Researcher: The target is a Dabb family protein from Mycobacteriales, possibly only one domain of it, and the binder is an antibody Fv, with residues numbered sequentially along each chain.

Target sequence: MIKHVVAFKFRSEISDLDQQYIFAALNSFPDDYPTMRNWTLAPNSSNRDDTMSHAFIVEFDTRADLDAYLTGAAHEKFVQEVWRPAVKTQIIVTLESVGSIADSE

Starting heavy-chain and light-chain sequences: VH: EVQLVESGGGLVKPGGSLRLSCAASGYSTKPFFAHWVRQAPGKGLEWIGYIFMNNGITHYNEKFKTRFTISVDKAKNSAYLQMNSLRAEDTAVYYCTRYVSIASPRFYWGQGTLVTVSS VL: DIQMTQSPSSLSASVGDRVTITCRASEDIYKYLAWYQQKPGKVPKLLIYDASTLQTGVPSRFSGTGSGTDYTLTISSLQPEDVATYFCQQSYNSPVTFGQGTKLEIK

Folding the sequences together gives this model.
């Protein structure tokens, strides 16, 4: 199981209507990519660190499913035309489980 | 080439309710916001709120939030403005507008529908 | 809420004159500014969006300039059919807000 996490902040010159359009486009990804699991897009509510304003989190069963999403033509078009012009800063992490963190924790 | 057609305007008594419809026709493969804007006779334009047609998320001008509700029927590609507790000051032409572009943000307007609130 | 202040509220000019209408936002709107023309009994007609981009089908005598909080609509040579009320509109932040309008008349 692969978790892909993107935390980000919009450029200040991006309008609230255009931000909402981007949220809507992101939230359509699970319909466009049936291999996506447990899609979450939410504002950052941390009291300790507000560097990033939002994040999305998604899971894939395999690395191959993640790679198909990341290298697909539709993803690349979205990144170049929509995402990169709008996002001031982001952190991207891809996490692979090394085992269950079970109740013995 | 997306066309917006408002309907449901008419005469209503103070305290009454009315539901306006905004049908979008023509071809659009892109998500869009439907906005409601009104103009009282001889007055300026006043933004009421929007709905994102794909998921029903709404935002309202605080002035209208308690009396007006925006909703969507995705199957009919239509948005609605439910207006409650109507007052004489709500007499206006109500426009539906469409906002869809992030690179070229602009609004496409319907023809409007007249609501008259009178005894 | 972002306040949009138009100037002047009315204007009288001769055919052929250069006409300038200004719009000031209460805070930076990053060129999310549109200009509309409205004739009596008609829906507002979009003239300019993104502060300076001319809408398709609008005569080239109309132009828009500005950035930050200060924006200007210019008609380079006034024509009789340009008699109307003109509104600016910001769409940077909700609520979307409009200027109060400028009524333009021919002398």
């Amino acid at each position: 199981m692969i978790k892909h996490v993107v935390a980000f902040k919009f450029r200040s010159e991006i309008s609230d209507l255009d931000q909402q359009y981007i949220f809507a486009a992101l939230n359509s990804f699970p319909d466009d990519y049936p291999t996506m699991r447990n899609w979450t897009l939410a504002p950052n509510s941390s009291n300790r660190d507000d560097t990033m304003s939002h994040a999305f989190i998604v899971e894939f069963d395999t690395r191959a499913d993640l790679d198909a999403y990341l290298t697909g033509a539709a993803h690349e078009k979205f990144v170049q035309e929509v995402w990169r012009p709008a996002v001031k800063t982001q952190i991207i992490v891809t996490l692979e489980s090394v085992g269950s963190i079970a109740d013995s924790e | 080439e997306v066309q917006l057609v408002e309907s449901g305007g008419g005469l209503v008594k103070p305290g009454g309710s009315l539901r306006l419809s905004c049908a979008a026709s023509g071809y659009s493969t892109k998500p869009f916001f439907a906005h409601w804007v009104r103009q009282a006779p001889g007055k300026g334009l006043e933004w009421i709120g929007y709905i994102f047609m794909n998921n029903g998320i709404t935002h309202y001008n605080e002035k209208f939030k308690t009396r007006f509700t925006i909703s969507v029927d995705k199957a009919k590609n239509s948005a609605y403005l439910q207006m409650n507790s109507l007052r004489a000051e709500d007499t206006a032409v109500y426009y539906c507008t469409r906002y869809v572009s992030i690179a070229s943000p602009r609004f496409y307007w319907g023809q409007g529908t007249l609501v008259t609130v009178s005894s | 809420d972002i306040q949009m202040t138009q100037s002047p509220s009315s204007l009288s000019a001769s055919v052929g004159d250069r006409v300038t209408i200004t719009c000031r936002a209460s805070e930076d709107i990053y060129k999310y500014l549109a200009w509309y023309q409205q004739k009596p009994g008609k829906v507002p007609k979009l003239l300019i969006y993104d502060a300076s981009t001319l809408q398709t089908g609008v005569p080239s005598r109309f132009s828009g300039t500005g950035s930050g909080t200060d924006y200007t609509l210019t008609i380079s040579s006034l024509q009789p059919e340009d008699v109307a009320t003109y509104f600016c509109q910001q769409s940077y932040n909700s609520p979307v807000t409009f200027g109060q309008g400028t009524k333009l008349e021919i002398k």

Both the structures and the affinity changes we discuss are computed, from a model's scoring of predicted interfaces, and none of them is measured. In the first round, the edit is heavy-chain P to F at position 105, in CDR-H3. What happens?

Modeller: Predicted affinity decreases sharply, so the working design keeps P105. The contacts don't explain it: the proline only grazes the target's D18, and so does the phenylalanine. A strain within the loop is possible, but nothing here shows it.

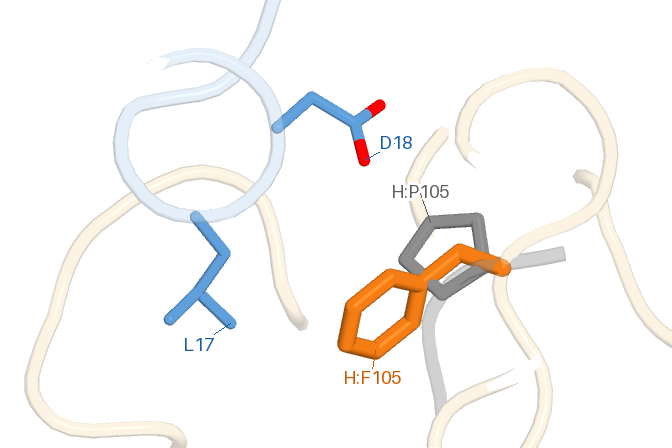
Heavy-chain P to F at position 105, with the old side chain in gray, the new one in orange and target residues L17 and D18 in blue. Only one of the repeated predictions is pictured each time, with dashes for its possible hydrogen bonds; some don't hold up in repeat predictions, and the text doesn't count them.

Researcher: Next come two edits together: heavy-chain Y to N at position 99, in CDR-H3, and light-chain Y to K at position 32, in CDR-L1. How does the pair do?

Modeller: It ranks far worse in the predictions, and neither edit is kept. In the working design, heavy-chain Y99 lies against the target's L17 and hydrogen-bonds to D18. Light-chain Y32 touches S15, hydrogen-bonds to its backbone and also hydrogen-bonds to D18. Neither replacement settles into a position the model trusts, so the new contacts can't be read. Losing two aromatic side chains probably hurts, but the round can't divide the blame.

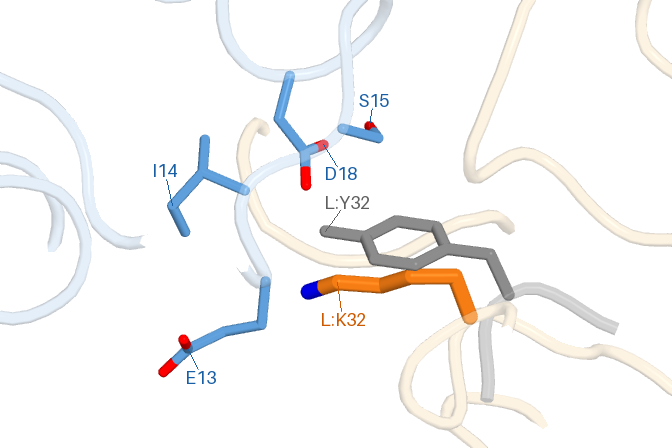
Light-chain Y to K at position 32, with target residues E13, I14, S15 and D18.

Researcher: The following round also pairs two heavy-chain edits: N to Y at position 54, in CDR-H2, and S to P at position 101, in CDR-H3. Do they help or hurt?

Modeller: Together they are computed to be favorable, and both are carried forward. N54 has no steady contact with the target, whereas Y54 rests on A24. S101 just brushes D18, while P101 sits against Y21. The likely reason is added nonpolar contact with the target's helix, though the two contributions can't be separated.

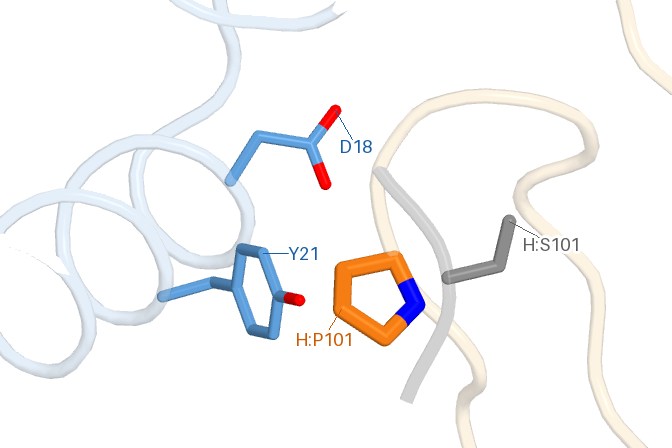
Heavy-chain S to P at position 101, with target residues D18 and Y21.

Researcher: Now two light-chain edits in CDR-L3: S to T at position 91 and S to A at position 94. What is their effect?

Modeller: The pair is expected to reduce affinity, so both serines stay. Position 91 looks the same either way, with slight contact to the target's S15 and L17. Position 94 changes more: S94 hydrogen-bonds to D16 through both its backbone and its side chain, and A94 merely skims that residue. Alanine has no hydroxyl to offer, which may account for the loss, but the edits are untested apart.

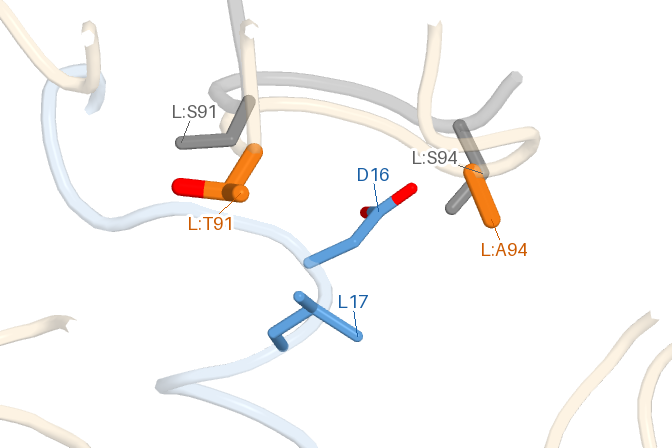
Light-chain S to A at position 94 and S to T at position 91, with target residues D16 and L17.

Researcher: This round has a single edit, light-chain Y to D at position 30, in CDR-L1. How does it rank?

Modeller: Far worse, by the model's reckoning, and Y30 remains. The tyrosine lies on the target's S12 and E13; the aspartate has only a faint contact with E13. Other contacts go too, including heavy-chain P31 with Y21 and heavy-chain H35 with L17. An acidic side chain beside acidic E13 is a plausible cause, on top of the lost aromatic surface.

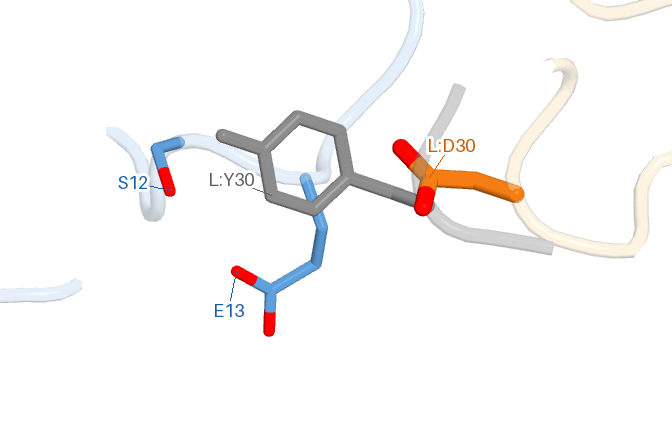
Light-chain Y to D at position 30, with target residues S12 and E13.

Researcher: Two heavy-chain edits follow: F to L at position 33, in CDR-H1, and I to Y at position 57, in CDR-H2. What does the model say?

Modeller: Predicted affinity decreases, and the working design is unchanged. F33 sits firmly on the target's L17 and Q20, but L33 has just a light touch on L17 and Y21. At position 57, the isoleucine's marginal contact with Q20 disappears with tyrosine. The missing aromatic ring at 33 may matter most, though the pairing leaves that unproven.

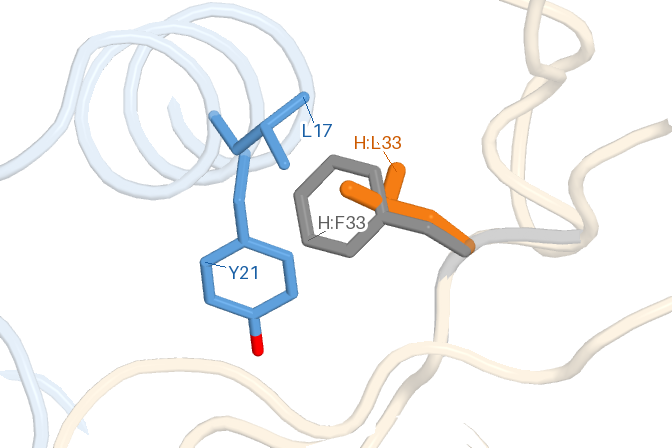
Heavy-chain F to L at position 33, with the old binder laid onto the new pose and target residues L17 and Y21.

Researcher: Back to light-chain position 30, this time Y to G on its own. Where does that land?

Modeller: It is computed to be unfavorable, though less severely than aspartate at the same place, and Y30 stays. Glycine has no side chain to cover S12 and E13, and no steady contact remains. Light-chain Y92 also loses its hydrogen bond to the backbone of S12 and its contacts with E13 and I14. Since both replacements are modelled as harmful, the tyrosine's surface seems useful in itself, and negative charge seems to add a further penalty.

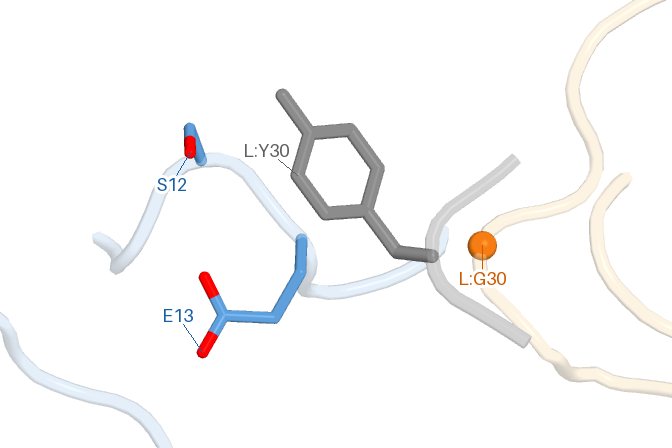
Light-chain Y to G at position 30, with target residues S12 and E13.

Researcher: Consider heavy-chain Y to F at position 99, in CDR-H3, together with light-chain N to D at position 93, in CDR-L3. Better or worse?

Modeller: Worse in the predicted ranking, so neither goes forward. F99 still rests on the target's L17 but can't keep the tyrosine's hydrogen bond to D18, because it lacks the hydroxyl. Light-chain D93 places a negative charge close to D16, which is also negative, where N93 is neutral. Either change could plausibly cost affinity, and the round doesn't tell them apart.

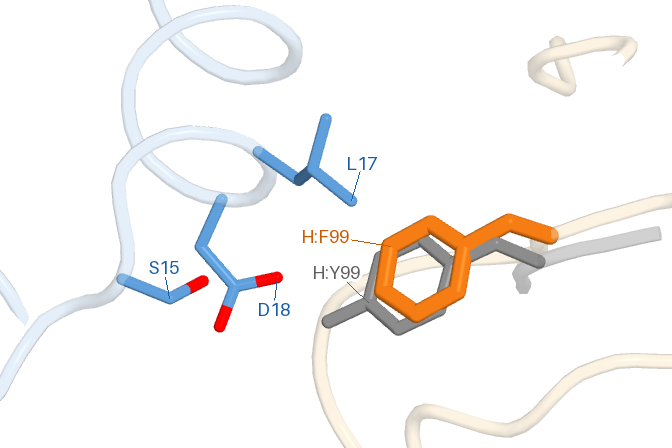
Heavy-chain Y to F at position 99, with target residues S15, L17 and D18.

Researcher: Another cross-chain pair: heavy-chain F to Q at position 107, in CDR-H3, and light-chain Y to T at position 92, in CDR-L3. What is the result?

Modeller: A large drop in predicted affinity, and both original residues stay. F107 has only a slight contact with L17. Light-chain Y92 does far more, touching S12, E13, I14 and S15 and hydrogen-bonding to the backbone of S12. The model can't place either new side chain with confidence. Threonine is much smaller than tyrosine and may not span the same stretch, but that is a guess, and the edits are joined.

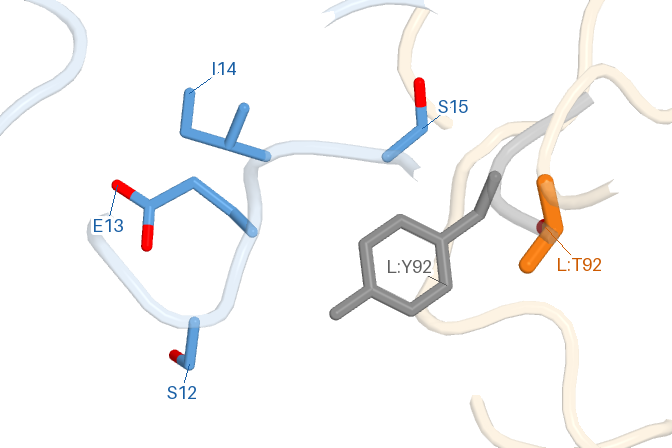
Light-chain Y to T at position 92, with target residues S12, E13, I14 and S15.

Researcher: Two heavy-chain edits again: P to I at position 31, in CDR-H1, and I to F at position 102, in CDR-H3. How do they fare?

Modeller: The pair is expected to enhance affinity, and both edits join the working design. P31 contacts Y21 alone, while I31 reaches Y21 and A24. I102 touches D18, Y21 and I22; F102 keeps those and adds V82, P85 and A86 on another of the target's helices. The broader nonpolar contact probably outweighs some losses, such as light-chain Y92's hydrogen bond to the backbone of S12. Credit belongs to the pair.

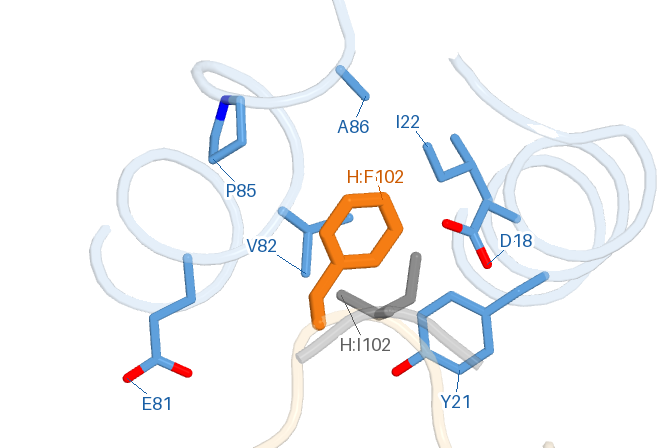
Heavy-chain I to F at position 102, with target residues D18, Y21, I22, E81, V82, P85 and A86.

Researcher: Heavy-chain position 33 returns, now as F to G with nothing else altered. What follows?

Modeller: The edit ranks far worse in the model, and F33 is retained. The phenylalanine's contact with L17 vanishes, and heavy-chain I31 loses Y21 and A24 as well. Some contacts appear, among them a salt bridge from heavy-chain R106 to D18, yet they don't compensate. With no partner edit, the predicted loss traces to position 33, presumably because glycine leaves the nonpolar L17 uncovered.

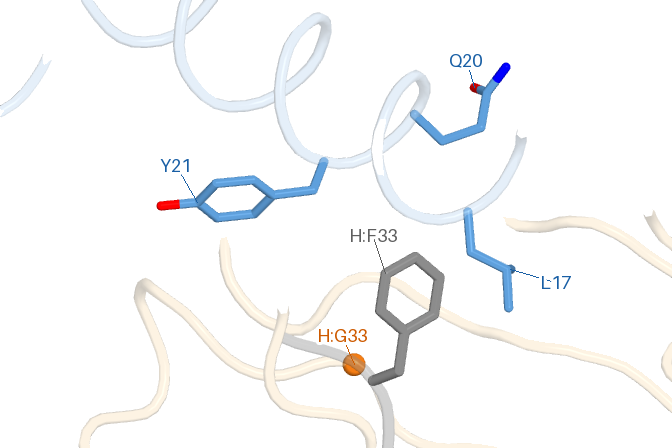
Heavy-chain F to G at position 33, with target residues L17, Q20 and Y21.

Researcher: The next pair is heavy-chain F to L at position 33 and F to W at position 102. Does the model favor it?

Modeller: No, it is computed to be strongly unfavorable, and both phenylalanines stay. L33 does hold on to L17 here. W102 keeps D18, Y21, I22 and V82 but gives up P85 and A86. Tryptophan may be too large for this spot, but leucine at 33 could share the blame. New salt bridges from heavy-chain K30 to D32 and R106 to D18 don't rescue the prediction.

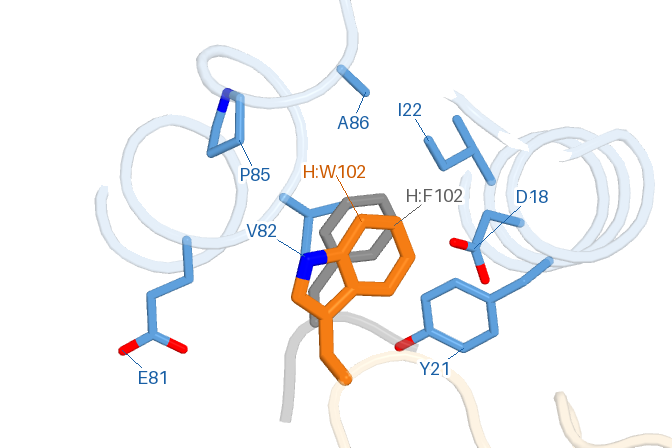
Heavy-chain F to W at position 102, with target residues D18, Y21, I22, E81, V82, P85 and A86.

Researcher: Now heavy-chain Y to D at position 54 with heavy-chain F to Y at position 102. What changes?

Modeller: Predicted affinity decreases, and the working design holds. D54 has no steady contact, so the tyrosine's hold on A24 is gone. Y102 touches just Y21 and V82, a much smaller set than F102 covers. A charged group facing alanine, and a more polar ring among nonpolar residues, are both reasonable suspects, but they can't be separated.

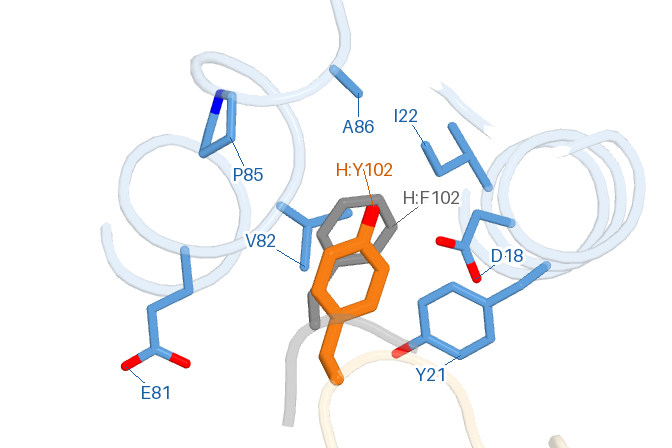
Heavy-chain F to Y at position 102, with target residues D18, Y21, I22, E81, V82, P85 and A86.

Researcher: What about heavy-chain F to L at position 52, in CDR-H2, by itself?

Modeller: Predicted affinity is essentially unchanged, so the edit isn't adopted. Both side chains rest on Q20 and A24. Around them, heavy-chain Y54 loses A24 while F33 gains Q20 and Y21. Leucine is also nonpolar, which probably lets it stand in for phenylalanine here.

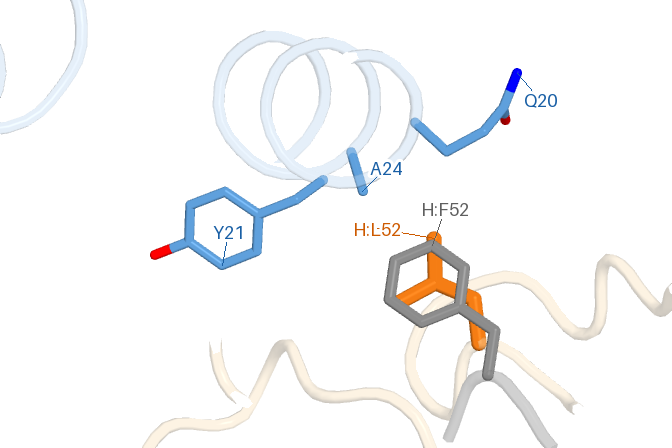
Heavy-chain F to L at position 52, with target residues Q20, Y21 and A24.

Researcher: Then two edits in CDR-H1: heavy-chain I to V at position 31 and F to A at position 33. What is the outcome?

Modeller: They are expected to reduce affinity, and neither is kept. I31 loses its contacts with Y21 and A24 on becoming valine, and A33 no longer meets L17. Both new side chains are smaller, which likely leaves nonpolar target surface exposed. How much each contributes is unresolved.

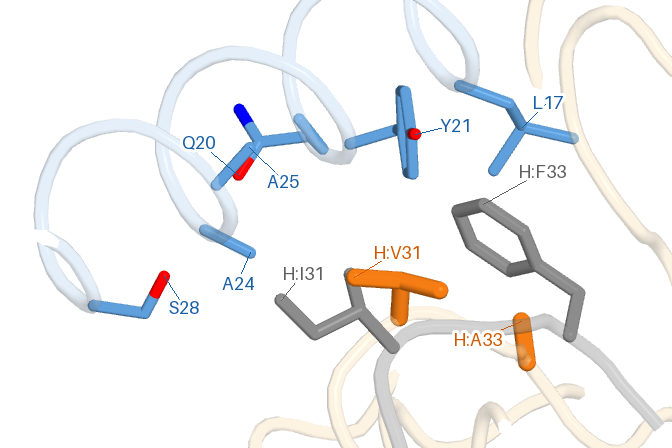
Heavy-chain I to V at position 31 and F to A at position 33, with target residues L17, Q20, Y21, A24, A25 and S28.

Researcher: Next, heavy-chain Y to I at position 50, in CDR-H2, with light-chain Y to G at position 32, in CDR-L1. How does this pair rank?

Modeller: Worse, according to the predictions, so both tyrosines remain. I50 still lies on L17, as Y50 does. Light-chain G32 is the clearer change: the tyrosine's contacts with S15 and D18, and its hydrogen bonds to the S15 backbone and to D18, all disappear. Glycine has no side chain to make them, a likely cause, though position 50 isn't cleared.

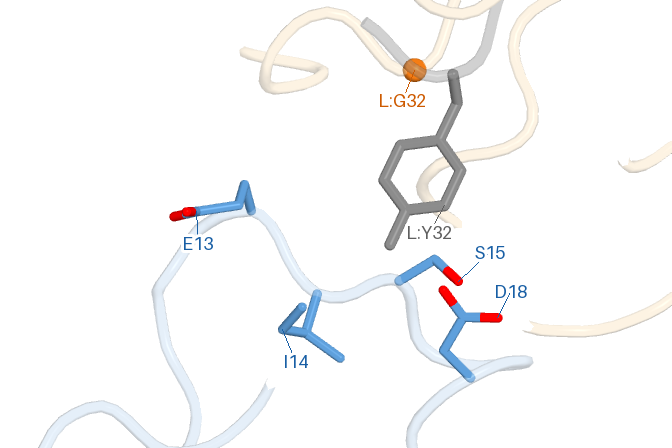
Light-chain Y to G at position 32, with target residues E13, I14, S15 and D18.

Researcher: Light-chain position 92 comes up again, alone this time, as Y to R. What does it do?

Modeller: This edit is computed to be favorable and enters the working design. Y92 now contacts only S15. R92 keeps that contact and adds side-chain hydrogen bonds to the backbone of S12 and E13. A long, positively charged side chain plausibly suits a polar loop that carries acidic E13.

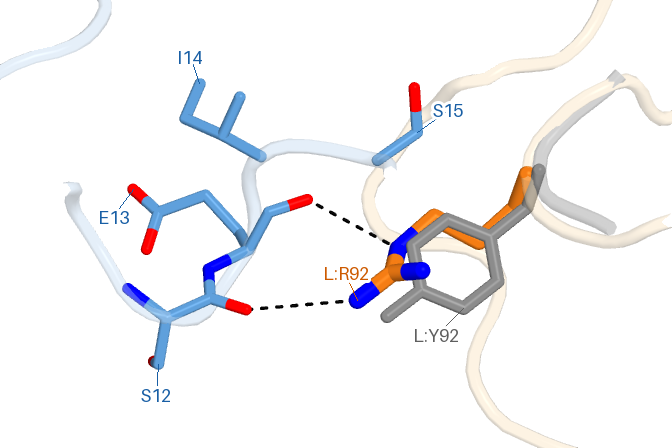
Light-chain Y to R at position 92, with target residues S12, E13, I14 and S15.

Researcher: And heavy-chain S to T at position 28, in CDR-H1?

Modeller: The prediction barely moves, and S28 stays. Neither side chain has a steady contact with the target, and the two are chemically similar, so little change is unsurprising.

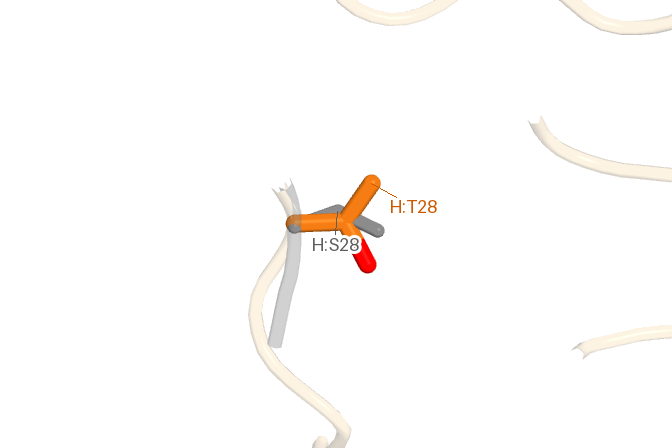
Heavy-chain S to T at position 28, with no target residue close enough to be drawn.

Researcher: That is the last round. Which design finishes best?

Modeller: The one carrying heavy-chain I31, Y54, P101 and F102 and light-chain R92. It ranks far better than the start in the predictions, with a confidently modelled interface.

Final heavy-chain and light-chain sequences: VH: EVQLVESGGGLVKPGGSLRLSCAASGYSTKIFFAHWVRQAPGKGLEWIGYIFMYNGITHYNEKFKTRFTISVDKAKNSAYLQMNSLRAEDTAVYYCTRYVPFASPRFYWGQGTLVTVSS VL: DIQMTQSPSSLSASVGDRVTITCRASEDIYKYLAWYQQKPGKVPKLLIYDASTLQTGVPSRFSGTGSGTDYTLTISSLQPEDVATYFCQQSRNSPVTFGQGTKLEIK

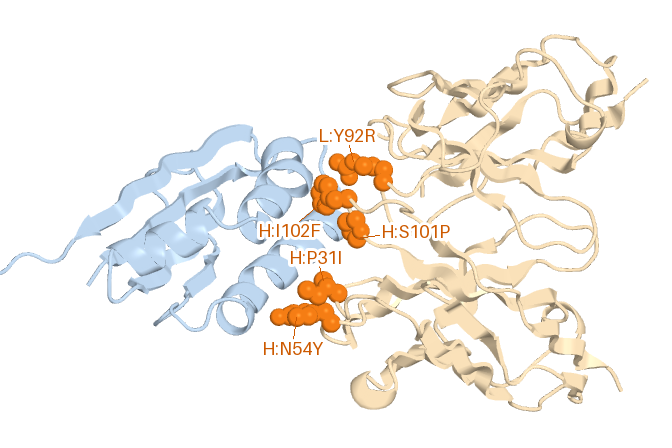
The whole final complex, with the target in pale blue, the binder in pale orange and the side chains that differ from the start as orange spheres.

Researcher: So what does this target want from a binder?

Modeller: The predictions favor a nonpolar heavy-chain surface over the target's helices. F33 on L17 is the firmest requirement: glycine alone is strongly unfavorable, and leucine and alanine appear only in losing pairs. At position 102, phenylalanine, spread over Y21, I22 and V82, is the best residue seen, ahead of isoleucine, tryptophan and tyrosine, though always tested with a partner edit. I31, Y54 and P101 also add nonpolar contact, but their separate worth is unknown. Position 52 accepts phenylalanine or leucine.

At the target's loop, the predictions favor light-chain Y30 beside E13, and arginine at 92, which hydrogen-bonds to the backbone of S12 and E13. Light-chain Y32 and heavy-chain Y99 both hydrogen-bond to D18, and every pair that replaces either one is predicted to lose affinity.

What to avoid is small side chains where F33 and light-chain Y30 sit, and acidic ones near E13. Acidic D16 probably calls for the same caution, on less certain evidence. Heavy-chain P105 is best left alone, even though its contacts don't say why.